# Minibinder mutations against a halobacterial small CPxCG-related zinc finger protein

Target: MACSACSEPTIAFLIPEEYREYAPVDTPAATLCTRCLTVDPEPDAVLEDPDFSRVSDAVPTSTHAAVPLALALDLASSLATNRAAIEDLLEAVERAGTDPLLAMDRLLADPEIDPQIDLERRRHQLEQFLY

Starting binder: NRLKELLEKYPDIIADIIFEYPELFAKYFKDVVAVFADPDGFELFMRLMKFVVKKAKELPERYEKILSVLSARDRQAFKRMIREYEKSQ

In silico complex, binder last:
């Protein structure tokens, strides 16, 4: 399925039940854009394990880290309205063994990644928030 | 900027408009949320949501109408905004 924002390829992934209330979509599955990181609904069943390396080497390979990171990055478009959700998701990323600020730094360095939001600004704001 | 000023001065009236004109709210939902994009909008968000949550409890049929006219993504965001307000009380 092509990205709703930039038409680039996407990967599909299942949203674990513990993150459904935090997700920017109301479907049990979503897509992550390989370029702009937009999360869109996926109405169809997800039959294969996601390959997050198709997005960036900066994305963790473990779904336990990659999924909450992807959701948090999409929610970061509005920090004031998503504050608690983002905090919970980034804590889940940390518990899965990934430093979320470092992952964002690596995404910012990836020339294939062109987020719809100002990820550099959001990364700095989240640093003040969390640390 | 103009929407931010109205939200600062008249959050109760903005909430009334949201519930009286749900299709208008749906059309401008992203503009409303954009006022709260940065963390410094948190106090303003909380002031608006105080009235929105109160009206959702008082007017449940109108709340359901809002949900029905919002896009799936905007509906999820609106429900999360309510949850964010309730968690911060």
């Amino acid at each position: 399925m092509a990205c709703s924002a930039c038409s680039e390829p996407t990967i599909a992934f299942l949203i674990p039940e513990e993150y459904r209330e935090y997700a920017p979509v109301d479907t049990p599955a979503a897509t992550l854009c390989t370029r702009c990181l937009t999360v869109d609904p996926e109405p169809d069943a997800v039959l294969e394990d996601p390959d997050f390396s198709r997005v960036s080497d900066a994305v963790p390979t473990s779904t336990h880290a990659a999924v909450p990171l992807a959701l948090a990055l999409d929610l970061a478009s509005s920090l004031a309205t998503n504050r608690a959700a983002i905090e919970d998701l980034l804590e889940a990323v940390e518990r899965a063994g990934t430093d979320p600020l470092l992952a964002m730094d690596r995404l910012l360095a990836d020339p294939e990644i062109d987020p719809q939001i100002d990820l550099e600004r959001r990364r700095h704001q989240l640093e003040q928030f969390l640390y | 900027n103009r929407l931010k000023e109205l939200l600062e001065k008249y959050p109760d009236i903005i909430a009334d408009i949201i519930f009286e004109y749900p299709e208008l709210f749906a059309k401008y939902f992203k503009d409303v949320v954009a006022v709260f994009a940065d963390p410094d909008g948190f106090e303003l968000f909380m002031r608006l949501m105080k009235f929105v949550v109160k009206k959702a409890k008082e007017l449940p049929e109108r709340y359901e109408k809002i949900l029905s006219v919002l896009s799936a993504r905007d509906r999820q965001a609106f429900k999360r905004m309510i949850r964010e307000y309730e968690k911060s009380q």

Binding was never measured: all structures and effects described here are computed predictions.

## Binder helix 6 and the target loops

The first mutant, p.Arg80Glu, alters helix 6 of the starting binder, the initial reference. Arg80 hydrogen-bonds to target Asn82 and the Ala23 backbone and rests against target Leu75. Predicted binding moves sharply downward. No reliable complex emerges, plausibly because the shorter, acidic glutamate cannot donate arginine's hydrogen bonds.

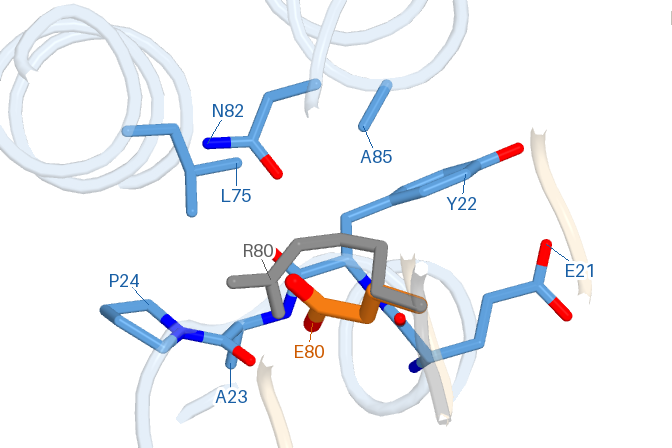
p.Arg80Glu overlaid on the reference pose near target Ala23, Leu75 and Asn82, with the old side chain gray, the new one orange and target residues blue. Dashes in these pictures mark polar contacts in a single prediction; the discussion ignores those that don't recur across predictions.

Next, p.Gln76His replaces a glutamine lying along target Pro24, Val25 and Asp26 and hydrogen-bonded to the Val25 backbone. Modelled binding shows a large loss relative to the reference. The binder's placement becomes uncertain; a rigid ring may fit this loop poorly in the starting arrangement.

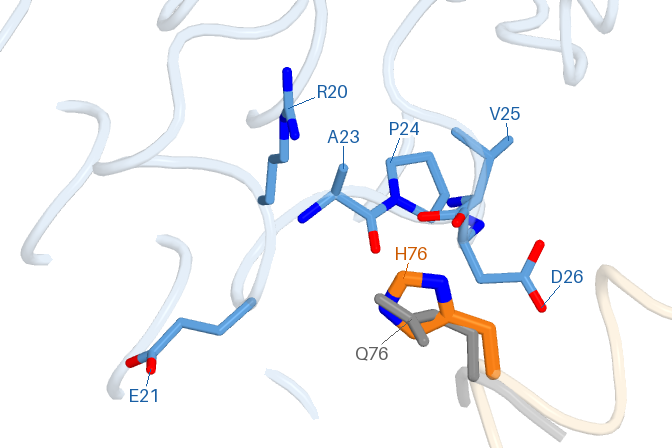
p.Gln76His beside target Pro24, Val25 and Asp26.

In p.Ala72His/p.Arg73Glu, the original alanine grazes target Asp26, while the arginine bonds to the target Val39 backbone and pairs with target Asp74. Affinity is estimated to be far lower than the reference's. No dependable docking is found. Charge reversal beside an aspartate is a plausible cause, though the histidine may contribute.

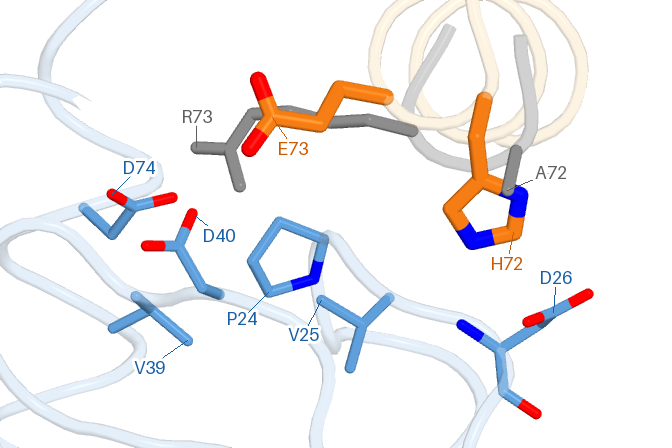
p.Ala72His/p.Arg73Glu near target Asp26, Val39 and Asp74.

The mutant p.Ala37Asp/p.Gln76Arg/p.Glu84Asn changes Gln76 along with loop residue Ala37, which shares a backbone hydrogen bond with target Leu79, and Glu84, which bonds to the backbone of target Arg83, Ala84 and Ala85. The predicted direction for binding is steeply downward. Without a trustworthy complex, the loss cannot be traced to any one mutation.

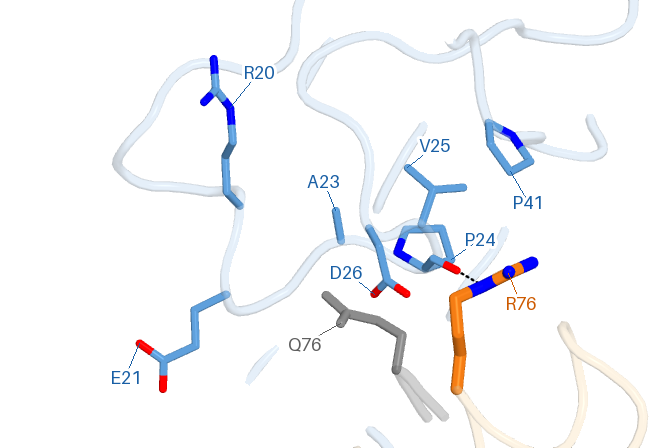
p.Gln76Arg near target Pro24, Val25 and Asp26.

## The binder loop and helix 4

The mutant p.Ala37Pro/p.Pro39Leu/p.Ala72Glu revisits Ala37 and Ala72 and replaces Pro39, which sits in helix 4 against target Leu79, Gln125 and Phe129. The computed result is a large gain in binding, and this becomes the reference. Pro37 keeps the Leu79 bond and adds a backbone bond to target Arg122, Leu39 extends to target Arg83, and Glu72 meets target Val25. Binder Arg80 gains a bond to the target Glu21 backbone, while binder Arg73 loses its earlier partners and binder Phe36 its bond to target Ala80. Better hydrophobic filling or a stiffer loop could be responsible, but neither is isolated.

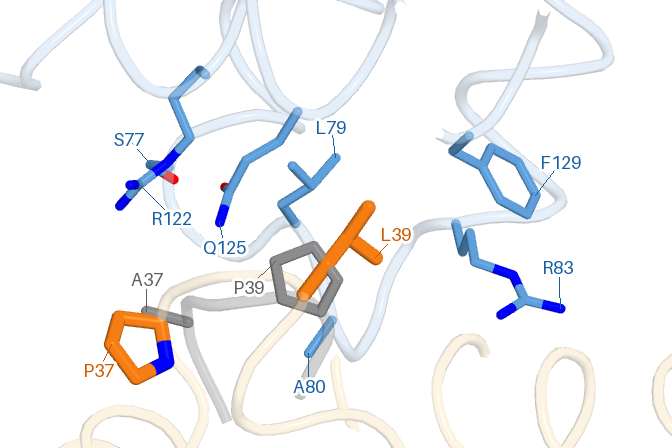
p.Ala37Pro/p.Pro39Leu near target Leu79, Arg122, Gln125 and Phe129.

With p.Phe45Leu, helix 4 gives up a ring that leans on target Thr81. Estimated affinity is lower than that of the reference. Leucine still reaches Thr81, but binder residues 36, 39 and 42 each lose packing, suggesting that the ring supports its neighbors.

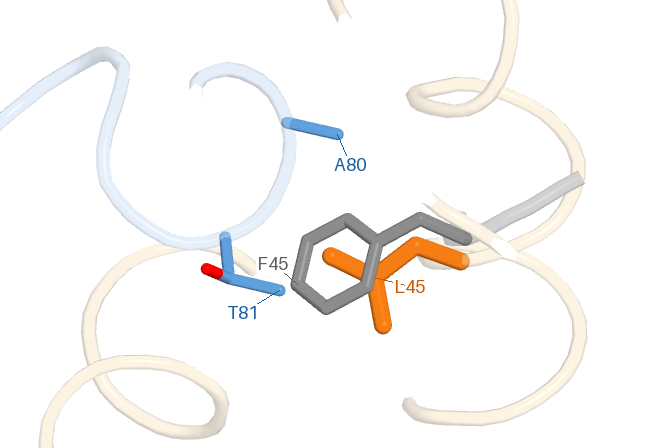
p.Phe45Leu beside target Ala80 and Thr81.

## Helices 4 and 6 across the interface

In p.Asp40Glu/p.Arg80Gln, the original aspartate only brushes target Arg121, whereas the arginine engages target Glu21, Leu75 and Asn82. Predicted binding falls steeply. Glu40 forms a salt bridge with Arg121, but Gln80 makes only glancing contacts, and binder Arg83 stops packing against target Glu21. The new bridge probably cannot offset the loss of Arg80.

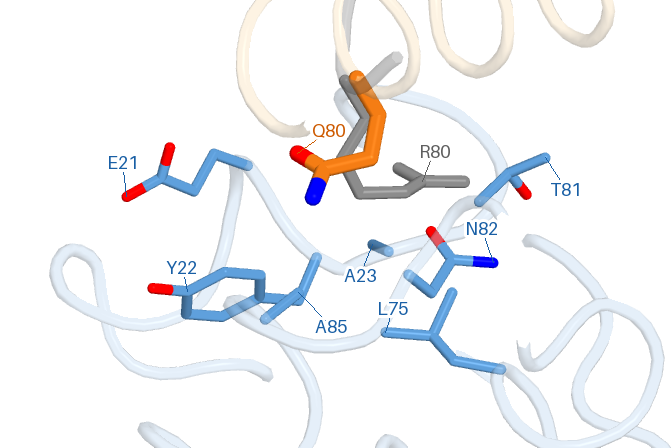
p.Arg80Gln near target Glu21, Leu75 and Asn82.

The mutant p.Phe42Leu/p.Arg80Glu removes the same arginine and a helix 4 ring lying on target Ala80 and Arg83. Modelled binding suffers a large loss against the reference. No credible complex forms, as with p.Arg80Glu alone, so little is learned about leucine.

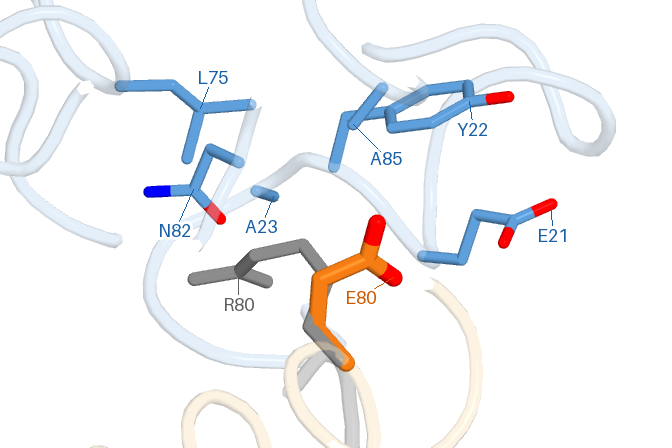
p.Arg80Glu overlaid on the reference pose near target Glu21, Leu75 and Asn82.

For p.Glu72Asp/p.Gln76Asp, the reference has Glu72 against target Val25, and Gln76 against target Pro24 and bonded to the target's Arg20 and Ala23 backbone. Affinity is estimated to be much lower. Asp72 scarcely reaches Val25, and Asp76 bonds to the target Asp26 backbone instead. Binder Arg80 releases target Asn82, and binder Arg83 releases target Glu21. Despite some new contacts elsewhere, short acidic side chains seem ill suited to this acidic stretch.

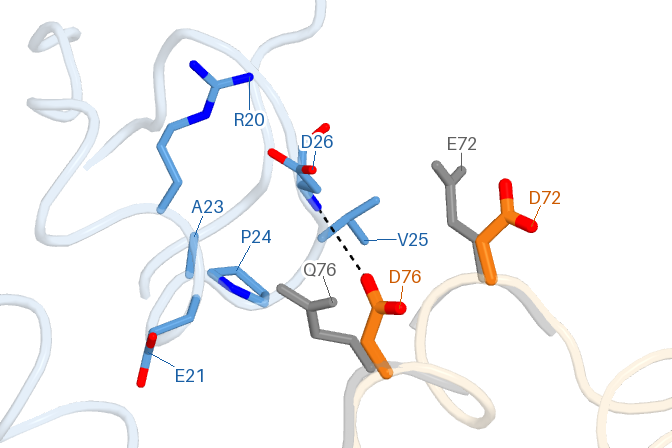
p.Glu72Asp/p.Gln76Asp along target Arg20 to Asp26.

Alone, p.Phe42Leu shrinks the side chain facing target Ala80 and Arg83. Predicted binding moves upward, and the mutant becomes the reference. Leucine touches both only lightly, and binder Arg80 leaves target Leu75, so the contacts do not explain the gain.

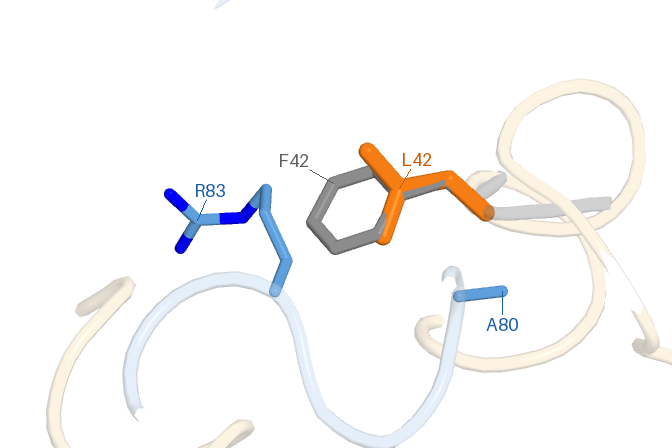
p.Phe42Leu beside target Ala80 and Arg83.

On this background, p.Gln76His replaces a glutamine bonded to the target's Arg20 and Ala23 backbone. Computed binding is roughly at parity with the reference, which is retained. Histidine bonds to the target's Glu21 and Ala23 backbone and lies along Pro24 to Asp26. Given its earlier cost, tolerance of the ring apparently depends on the surrounding interface.

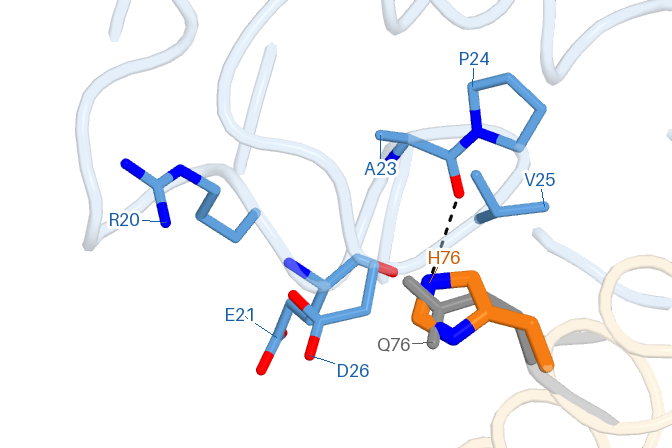
p.Gln76His near target Glu21, Ala23 and Pro24.

The mutation p.Glu84His removes a carboxylate bonded to the backbone of target Arg83 to Ala85, at the start of a helix. Estimated affinity is lower than the reference's. Histidine rests on target Ala84 and Ala85 without those bonds, although binder Arg80 gains contact with target Tyr22. Acidic groups generally suit a helix's amino end, which may explain the loss.

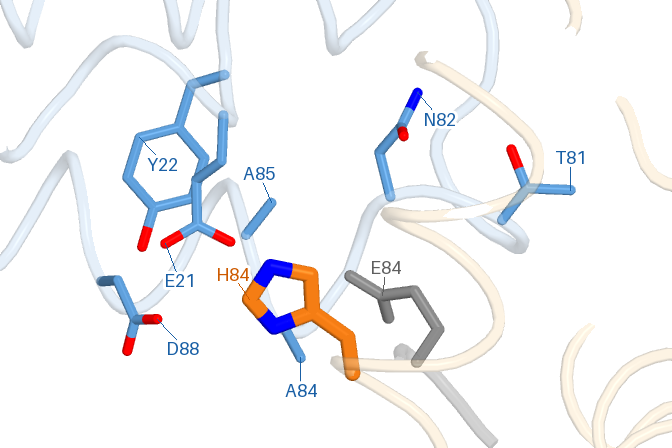
p.Glu84His near target Asn82, Ala84 and Ala85.

In p.Leu39Trp/p.Gln76Arg, the original leucine contacts target Leu79, Arg83, Gln125 and Phe129, and the glutamine bonds to target Arg20 and Ala23. The predicted direction for binding is sharply downward. Yet Trp39 adds target Ala80 and a bond to the Gln125 backbone, while Arg76 keeps glutamine's bonds and reaches target Val25 and Asp26. These richer contacts leave the loss unexplained, and either bulky residue could be responsible.

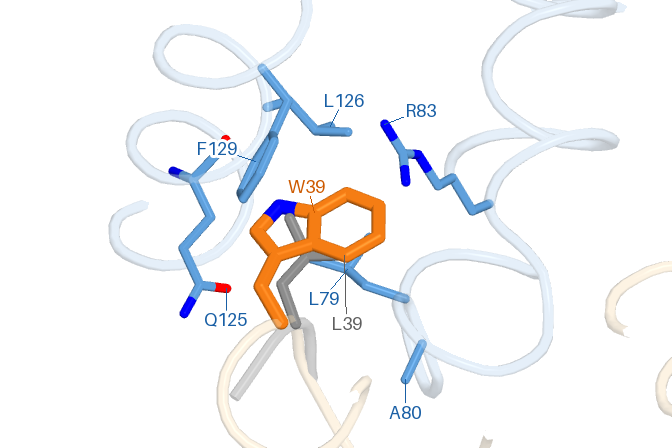
p.Leu39Trp among target Leu79, Arg83, Gln125 and Phe129.

The mutant p.Leu39Phe/p.Glu84Asp changes that same leucine and the glutamate bonded to the target helix end. Modelled binding shows a gain, making this the reference. Phe39 keeps leucine's partners and adds target Leu126, and binder Phe36 gains a backbone bond to target Ser78. Asp84 loses the backbone bonds and sits near the like charge of target Glu21, while binder Asp40 loses a salt bridge to target Arg121. Fuller packing by Phe39 may outweigh these costs, though it is not tested alone.

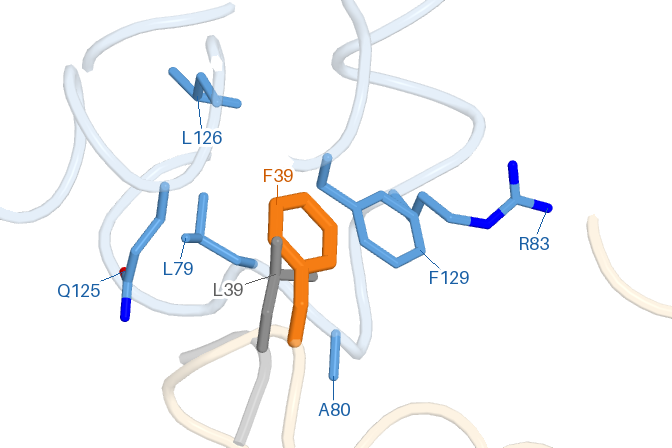
p.Leu39Phe among target Leu79, Leu126 and Phe129.

With p.Arg73Lys/p.Arg80Lys, both positions stay positive. In the reference, Arg73 touches target Pro24 and pairs with target Asp40, while Arg80 bonds to target Glu21 and Asn82 and lies on target Tyr22. Affinity is estimated to be far lower. No reliable placement is obtained, suggesting that at least one site needs arginine's broad, flat hydrogen-bonding group as well as its charge.

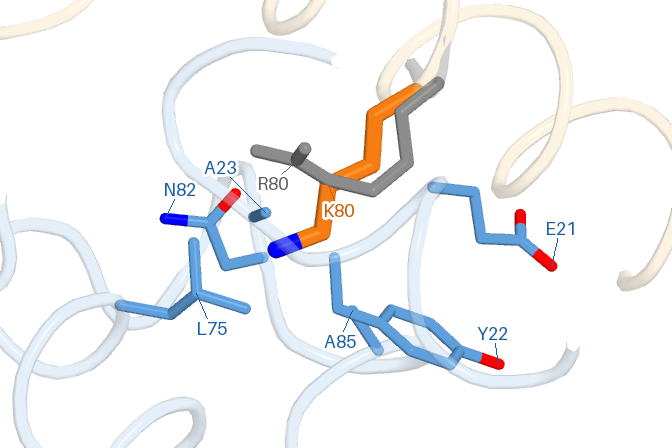
p.Arg80Lys overlaid on the reference pose near target Glu21, Tyr22 and Asn82.

The mutant p.Pro37Ala/p.Leu42Phe restores two starting residues, replacing a proline backbone-bonded to target Leu79 and a leucine touching target Ala80, Arg83 and Phe129. Predicted binding moves neither up nor down appreciably, and the reference stands. Ala37 retains the bond, while Phe42 misses Phe129. Binder residues 38 and 39 gain contacts with target Gln125, but binder Lys87 loses its bridge to target Asp88, so gains and losses may cancel.

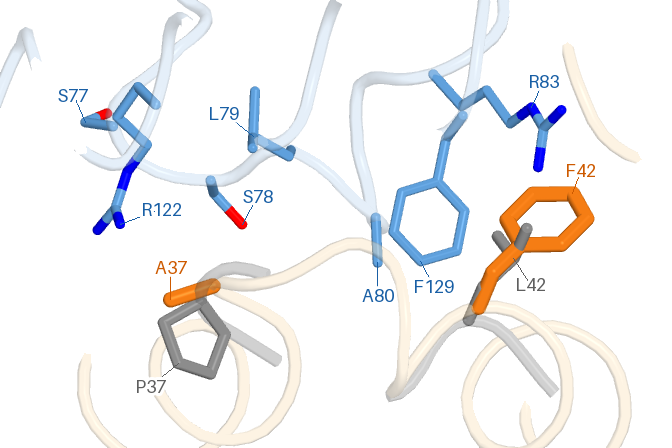
p.Pro37Ala/p.Leu42Phe near target Leu79, Ala80 and Phe129.

## The whole interface

The best design carries p.Ala37Pro/p.Pro39Phe/p.Phe42Leu/p.Ala72Glu/p.Glu84Asp. It is predicted to bind far better than the starting binder, through a confidently modelled interface.

Final binder: NRLKELLEKYPDIIADIIFEYPELFAKYFKDVVAVFPDFDGLELFMRLMKFVVKKAKELPERYEKILSVLSERDRQAFKRMIRDYEKSQ

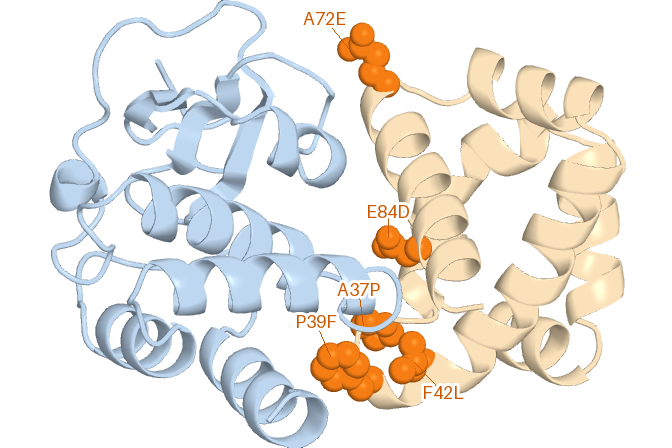
The final complex, with the target pale blue, the binder pale orange and side chains differing from the start as orange spheres.

The predictions favor a hydrophobic side chain at binder position 39, against target Leu79, Leu126 and Phe129. Phenylalanine and leucine both appear in improved mutants, whereas tryptophan appears only in a much poorer one. Binder Phe45 is preferred over leucine beside target Thr81. Leucine helps at binder position 42, although phenylalanine is tolerated in a later combination, and position 37 bonds to target Leu79 as either proline or alanine.

On binder helix 6, the predictions favor keeping Arg80 against target Glu21, Tyr22 and Asn82, and probably Arg73, since every mutant replacing either fares much worse. Position 76 suits a neutral hydrogen-bond donor facing the target backbone, most dependably glutamine. Glu72 reaches target Val25, and position 84 accepts either acid, while histidine there is unfavorable. The combinations to avoid include short acids at both 72 and 76, lysines at both 73 and 80, and Trp39 with Arg76, despite its added contacts.